A binder at this site on the sulfurtransferase TusA has to suit a chemically mixed surface. Leucine and aromatic side chains lie among lysines, acidic residues and glutamines, spread over helix, strand and loop. The problem is to cover the greasy parts without stranding a charged or polar group away from both water and a partner.

The TusA sequence is: MEREIGKPDLEFDARGMKCPMPVIKARKYLDQLKTGQILLILADDPGAKKDFPAFCSQTGHELIASQEENGVFKFYIRKR

The starting binder, a nanobody of 125 residues, is: EVQLVESGGGLVQAGGSLRLFCAASGFSISNYNMAWLRQAPGKRREWVAYIDDDGAIFYADSVRDRFTISRDNAKNTVSLQMNSLKPEDTAIYFCAAISISVGVNDVSSETILHWGQGTQVTVSS

This is the structural model for those sequences.
């Protein structure tokens, strides 16, 4: 449930960005984080819905939640 | 002359809002990470909000969802919108510039390159 998600350690607004830019920015910020810290990425490119699960699967970072409200996608990613 | 000048502080009732501004002169903020810190009476200075040169943002837990940091590199300004203010938010608020090589986990008073003089925020109950 949304209210059980921990607070993010870093947020980045990738709305207006098209594939692959949201994932490139997520990789940059996850590299700055310590294991267990949470990155929140906001995106509005529909491709992000497939890209972020694939990115997390390939890198081993945990996609702990994804949310969609009013055309905005939120991806909560825990640094491995 | 390098300066950061804060403004917008004042006295406000609990539940109210204030918007703080930080104007930089003598350097461009576009190549810096920027932050707001605060110091309440008798307390250690604590960071409040951080925004890197690319727009990534961190908030302290105590202010998350109530405060919004933003930067305007063209105007050379940083702002802090403070909503739902509480008496615990009473403090002197400082704007700070940090080297872009310093990530959010490494920010400390020792990594701050430029400080403002601060602006007082007082929240009455």
């Amino acid at each position: 449930m949304e209210r059980e998600i921990g607070k993010p350690d870093l947020e980045f607004d990738a709305r207006g960005m098209k594939c692959p830019m949201p994932v490139i920015k997520a990789r940059k910020y996850l590299d700055q984080l310590k294991t267990g810290q949470i990155l929140l990425i906001l995106a509005d490119d529909p491709g992000a819905k497939k890209d972020f699960p694939a990115f997390c699967s390939q890198t081993g970072h945990e996609l702990i939640a994804s949310q969609e409200e009013n055309g905005v996608f939120k991806f909560y990613i825990r640094k491995r | 002359e390098v300066q950061l000048v804060e403004s917008g502080g004042g006295l406000v009732q609990a539940g109210g809002s204030l918007r703080l501004f930080c104007a930089a002169s003598g350097f461009s903020i576009s190549n810096y990470n920027m932050a707001w810190l605060r110091q309440a009476p008798g307390k250690r200075r604590e960071w409040v909000a951080y925004i890197d040169d690319d727009g990534a943002i961190f908030y302290a837990d105590s202010v998350r969802d109530r405060f919004t940091i933003s930067r305007d590199n063209a105007k050379n300004t940083v702002s802090l919108q403070m909503n739902s203010l509480k008496p615990e938010d009473t403090a002197i608020y400082f704007c700070a510039a940090i080297s872009i090589s310093v990530g959010v986990n490494d920010v400390s008073s020792e990594t701050i390159l430029h400080w403002g003089q601060g602006t007082q925020v007082t929240v009455s109950s």

Every effect reported here rests on how a structure prediction rates the interface, so structures and outcomes alike are computed, not measured. Residues are numbered sequentially along each chain, not by an antibody scheme. Each round makes one or more swaps in the parent, the best design so far.

## Round 1: I57K

Binder Ile57, in the CDR2 loop, forms a backbone-to-backbone hydrogen bond with TusA's Glu11. Does I57K leave binding unchanged?

Prediction: No, binding goes down, and the starting design remains the parent. The variant has no reliable modelled pose. Lysine can offer the same backbone bond, so that contact does not explain the loss in this parent.

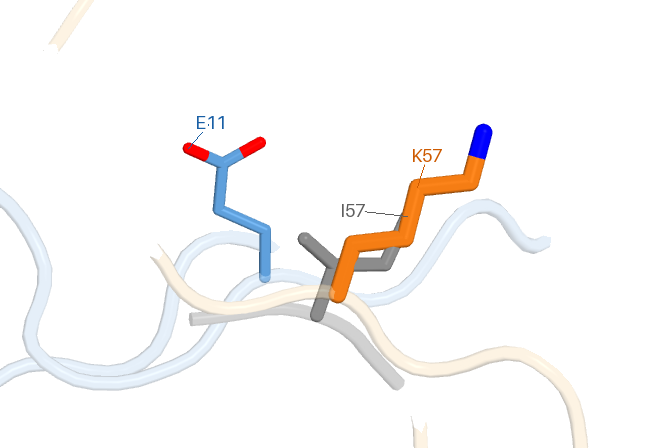
I57K is laid onto the parent's pose near TusA's Glu11, with the old side chain gray, the new one orange and target residues blue. Here and below, any dashes link polar atoms that lie close in one sampled model; the description keeps to bonds found in a majority of the models.

## Round 2: N105H

Binder Asn105, in CDR3, rests against TusA's Lys34 and hydrogen-bonds to its Gln37. Does N105H do anything to binding at all?

Prediction: Yes, it weakens it, and the swap is dropped. The new contacts are uncertain, but a histidine ring may be unable to put its polar atoms where the small amide does.

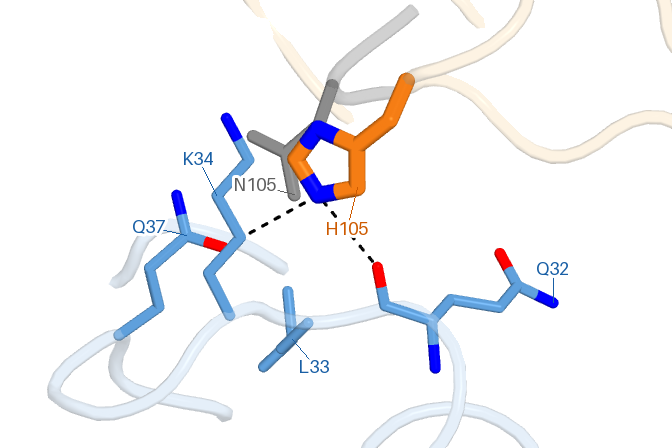
N105H is shown with TusA's Gln32, Leu33, Lys34 and Gln37.

## Round 3: I57V

Binder Ile57 meets TusA's Glu11 through the main chain. Does I57V, which removes one carbon, raise, lower or preserve binding?

Prediction: It roughly preserves it, and the parent stays. Val57 keeps the backbone bond, while binder Phe58 picks up contacts with TusA's Pro8 and Leu10 to no clear benefit. The extra carbon of isoleucine seems dispensable.

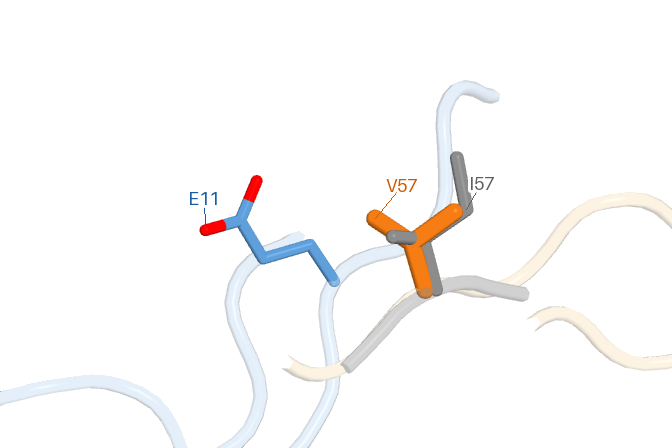
I57V is shown beside TusA's Glu11.

## Round 4: I57Y and N105M

Binder Ile57 pairs with the backbone of TusA's Glu11, and binder Asn105 touches the target's Lys34 and Gln37. Do I57Y and N105M together favour or disfavour binding?

Prediction: They disfavour it, and neither is kept. The variant cannot be placed with confidence. Methionine lacks the amide that bonds to Gln37, a plausible cost, but the effects of the two swaps cannot be separated.

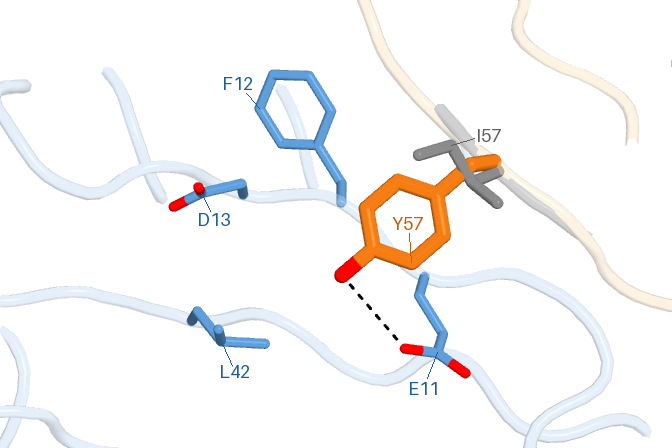
I57Y is shown with TusA's Glu11, Phe12, Asp13 and Leu42.

## Round 5: A56W

Binder Ala56, in CDR2, nestles against TusA's Leu10, Phe12 and Tyr29. Where does the A56W variant land relative to the parent?

Prediction: Far below it, so alanine stays. No dependable pose emerges. Tryptophan suits greasy neighbours in principle, but a space that fits a methyl group probably has no room for two fused rings.

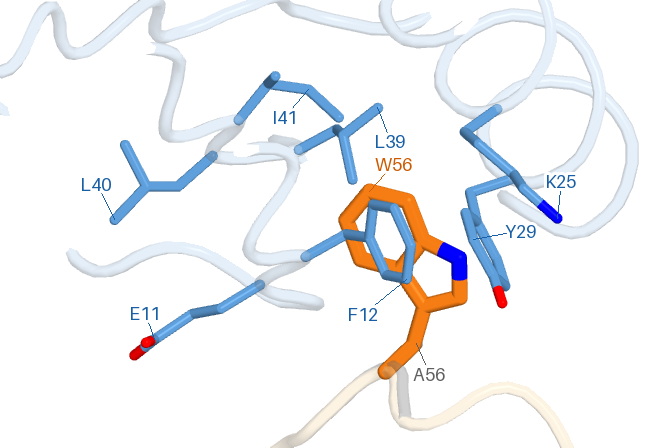
A56W is laid onto the parent's pose among TusA's Glu11, Phe12, Lys25, Tyr29, Leu39, Leu40 and Ile41.

## Round 6: N105Y

Binder Asn105 lies against TusA's Lys34 and bonds to its Gln37. Does N105Y leave binding unchanged?

Prediction: No, binding goes down, and the parent stands. The variant's placement is unresolved. Tyrosine can hydrogen-bond, but its hydroxyl sits much farther from the backbone, which suggests that reach and size matter here as well as polarity.

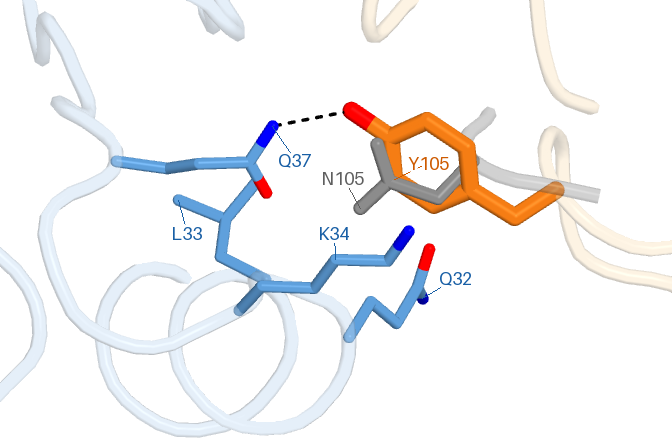
N105Y is shown with TusA's Gln32, Leu33, Lys34 and Gln37.

## Round 7: Y59K

Binder Tyr59, in CDR2, only grazes TusA's Glu11. Does Y59K do anything to binding at all?

Prediction: Yes, it weakens it, and tyrosine is retained. There is no trustworthy pose, and so faint an original contact explains little. The ring may instead help support the nanobody's own structure.

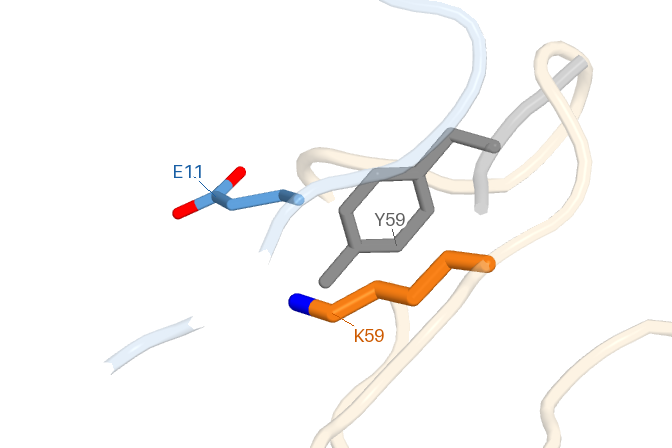
Y59K is shown beside TusA's Glu11.

## Round 8: G55L and G103H

Binder Gly55, in CDR2, brushes TusA's Glu11 and Phe12, while binder Gly103, in CDR3, just reaches the target's Gln32. Do G55L and G103H raise, lower or preserve binding?

Prediction: They lower it, and both are discarded. The modelled arrangement is uncertain. Glycine allows tight turns and close approaches that larger residues may obstruct, but either swap could be responsible.

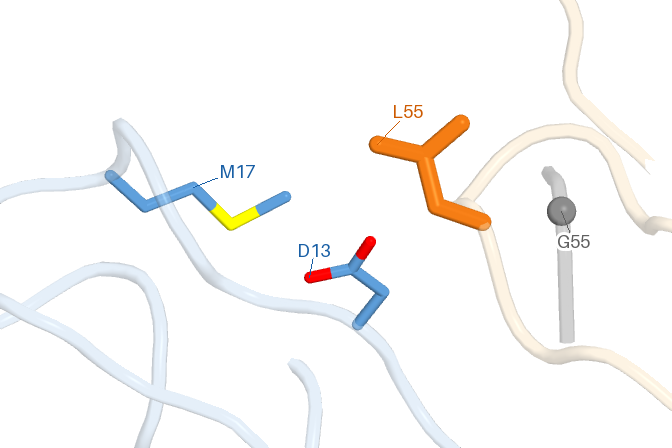
G55L is shown with TusA's Asp13 and Met17.

## Round 9: F58R

Binder Phe58, in CDR2, leans on TusA's Asp9. Does F58R favour or disfavour binding?

Prediction: It strongly favours binding, and this variant becomes the parent. Arg58 lies against the same aspartate. A positive side chain rich in hydrogen-bond donors is probably a better neighbour for this acidic loop residue than a nonpolar ring, although no salt bridge is seen.

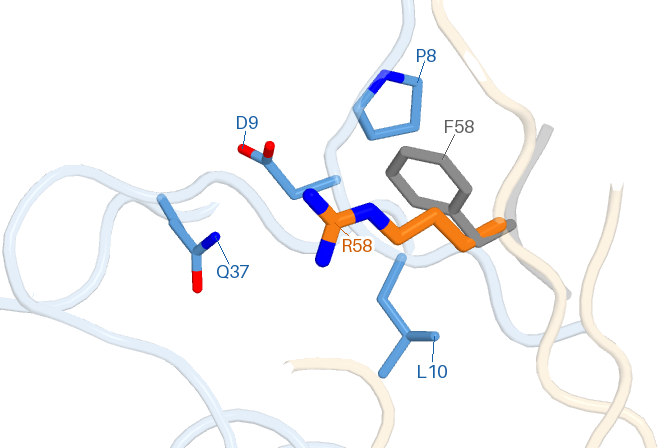
F58R is shown with TusA's Pro8, Asp9, Leu10 and Gln37.

## Round 10: D52S and N105T

Binder Asp52, in CDR2, touches and hydrogen-bonds to TusA's Tyr29. In this parent, binder Asn105 bonds to the backbone of the target's Gln32 as well as meeting its Lys34 and Gln37. Where does the variant with D52S and N105T land relative to the parent?

Prediction: Far below it, and neither swap goes forward. No convincing pose is found. Both replacements are polar but shorter, so they may fall short of their partners, though the loss cannot be assigned to either alone.

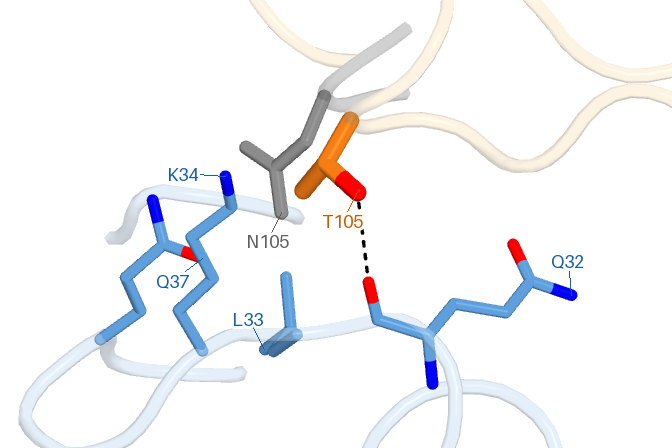
N105T is shown with TusA's Gln32, Leu33, Lys34 and Gln37.

## Round 11: D54E and G103T

Binder Asp54, in CDR2, forms salt bridges with Lys25 and Lys28 on TusA's helix, and binder Gly103 skims the target's Gln32. Do D54E and G103T leave binding unchanged?

Prediction: No, binding goes up, and both swaps join Arg58 in the new parent. Glu54 keeps both salt bridges, Thr103 settles against Gln32, and binder framework residue Asp61 gains a salt bridge with TusA's Lys7. A longer acid may reach the lysines more comfortably, and threonine may fill a gap, but the credit belongs to the pair.

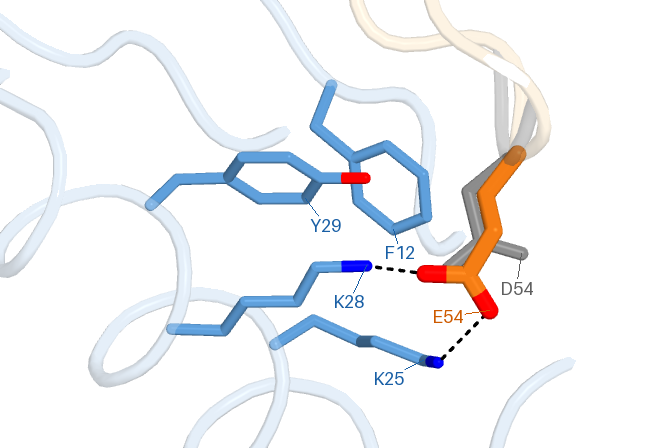
D54E is shown with TusA's Phe12, Lys25, Lys28 and Tyr29.

## Round 12: R58F

Binder Arg58 now both lies against TusA's Asp9 and hydrogen-bonds to its backbone. Does R58F, a return to the starting residue, do anything to binding at all?

Prediction: Yes, it weakens it greatly, so arginine stays. The variant has no secure pose. Phenylalanine supplies neither the charge nor the side-chain hydrogen bond, a likely reason that agrees with round 9.

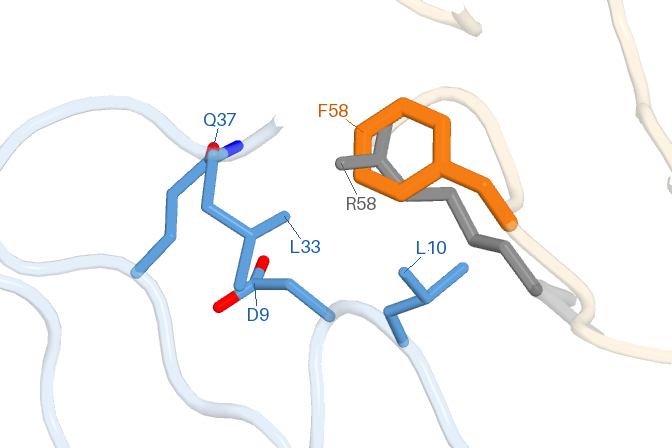
R58F is shown with TusA's Asp9, Leu10, Leu33 and Gln37.

## Round 13: E54V

Binder Glu54 pairs its charge with TusA's Lys25 and Lys28. Does E54V raise, lower or preserve binding?

Prediction: It lowers it sharply, and glutamate is kept. The new contacts cannot be read reliably. Valine is short and uncharged, so it presumably leaves both lysines without their acidic partner.

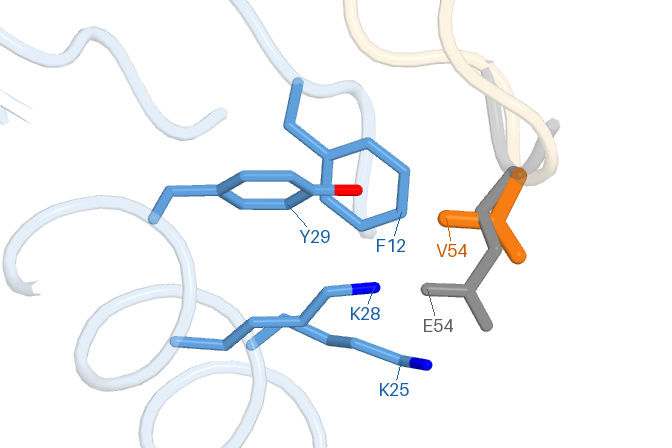
E54V is shown with TusA's Phe12, Lys25, Lys28 and Tyr29.

## Round 14: S109E

Binder Ser109, in CDR3, has no consistent contact with TusA. Does S109E favour or disfavour binding?

Prediction: It favours binding, and the variant becomes the parent. Glu109 makes no lasting contact either, so the contacts do not explain the gain. An effect on loop shape or a distant attraction to the target's lysines is possible.

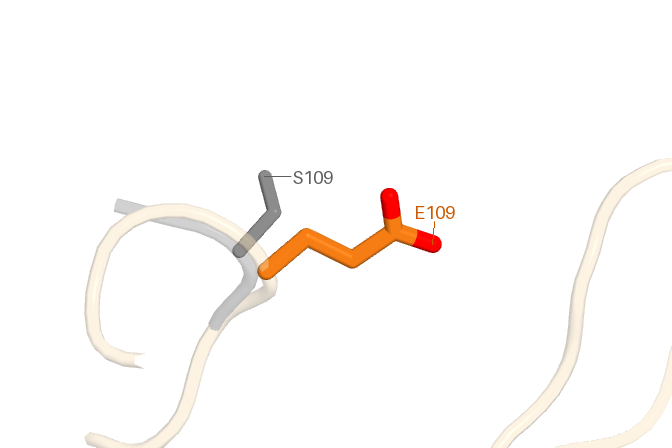
S109E is shown with no target residue close enough to be drawn.

## Round 15: D52Y

Binder Asp52 sits against TusA's Tyr29 and shares a hydrogen bond with it. Where does the D52Y variant land relative to the parent?

Prediction: Far below it, and the swap is dropped. The complex is poorly defined. Two tyrosines could stack in principle, but here the large ring probably crowds the site and gives up the bond made by the compact carboxylate.

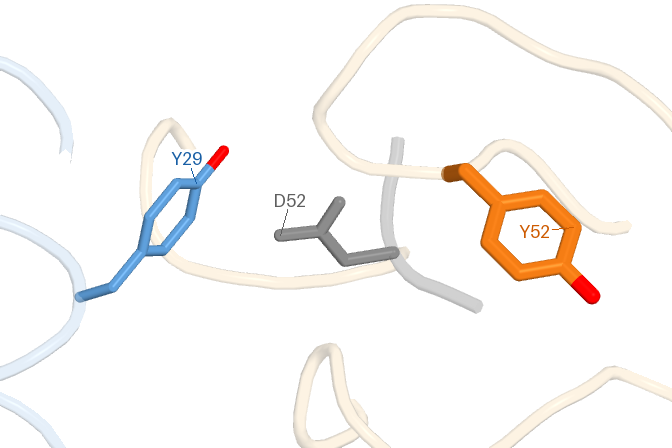
D52Y is shown beside TusA's Tyr29.

## Round 16: I57R

Binder Ile57 still pairs backbone to backbone with TusA's Glu11. Does I57R leave binding unchanged?

Prediction: Yes, essentially unchanged, and the parent keeps isoleucine. Arg57 makes the same bond and adds no salt bridge to Glu11. Placing a positive charge near an acid apparently does not ensure that they pair.

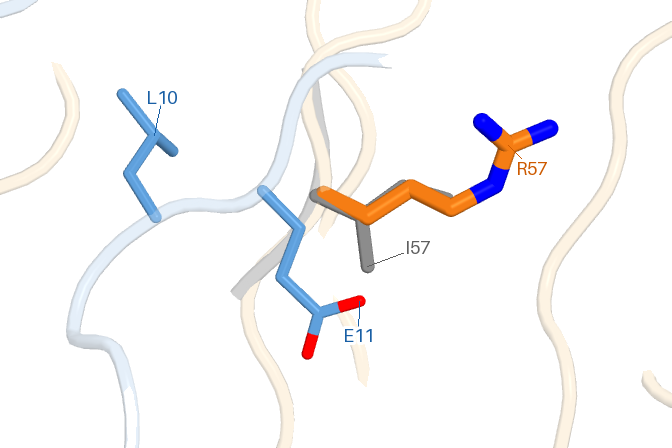
I57R is shown with TusA's Leu10 and Glu11.

## Round 17: I57K

Binder Ile57 holds its main-chain bond to TusA's Glu11, in a parent that has changed elsewhere since round 1. Does I57K do anything to binding here?

Prediction: Not really, it is neutral, and the parent stays. Lys57 keeps the backbone bond, and binder Ala56 regains contact with TusA's Phe12. The same swap lowers predicted binding in round 1, so a better-anchored interface may absorb a change that the starting design cannot.

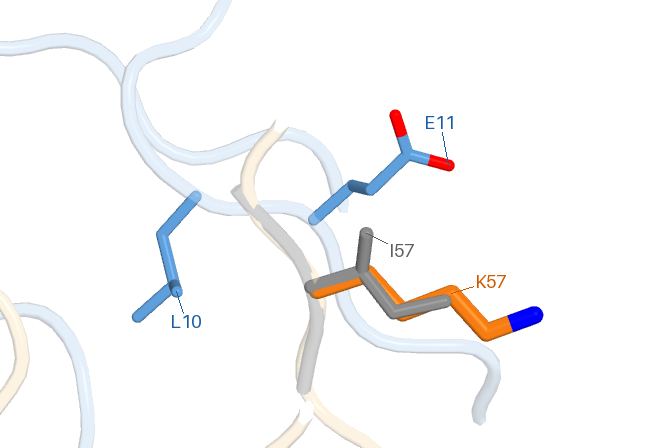
I57K is shown with TusA's Leu10 and Glu11.

## Which design comes out on top?

The round 14 variant, carrying D54E, F58R, G103T and S109E, is the best overall. Its predicted binding is far better than that of the start, and its interface is modelled with confidence.

Its sequence is: EVQLVESGGGLVQAGGSLRLFCAASGFSISNYNMAWLRQAPGKRREWVAYIDDEGAIRYADSVRDRFTISRDNAKNTVSLQMNSLKPEDTAIYFCAAISISVTVNDVSEETILHWGQGTQVTVSS

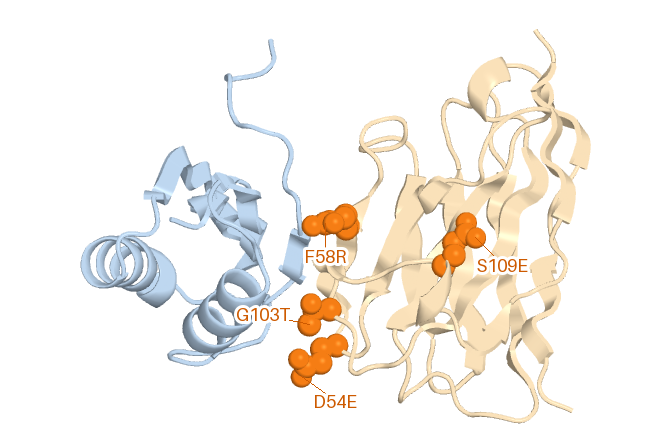
The whole final complex is shown with TusA pale blue, the binder pale orange and the side chains that differ from the start as orange spheres.

## What does TusA want from a binder?

The predictions favour a CDR2 that matches each part of the mixed surface. Facing the helix, they favour acids: binder Asp52 hydrogen-bonds to TusA's Tyr29, and binder Glu54 bridges the target's Lys25 and Lys28 while also bonding to Tyr29. Small binder Ala56 fits against TusA's Leu10 and Tyr29. Beside the target's Asp9, arginine at binder position 58 gives the largest predicted gain from a single swap.

Binder position 57 works through its backbone bond to TusA's Glu11. Valine is tolerated in the starting design, and arginine or lysine in the final one, but none improves on isoleucine.

In CDR3, the predictions favour the compact amide of binder Asn105, which bonds to TusA's Gln37 and the backbone of its Gln32. Binder Val104 covers the target's Leu10, though no swap tests it. Binder Thr103 rests on TusA's Gln32, with a benefit seen only alongside D54E, and binder Glu109 helps without a steady contact.

The predictions argue against bulky rings at binder positions 52, 56 and 105, valine in place of the acid at 54, phenylalanine at 58 and lysine at 59. Overall, they favour small side chains where the fit appears close, and complementary charges facing TusA's helix lysines and loop aspartate.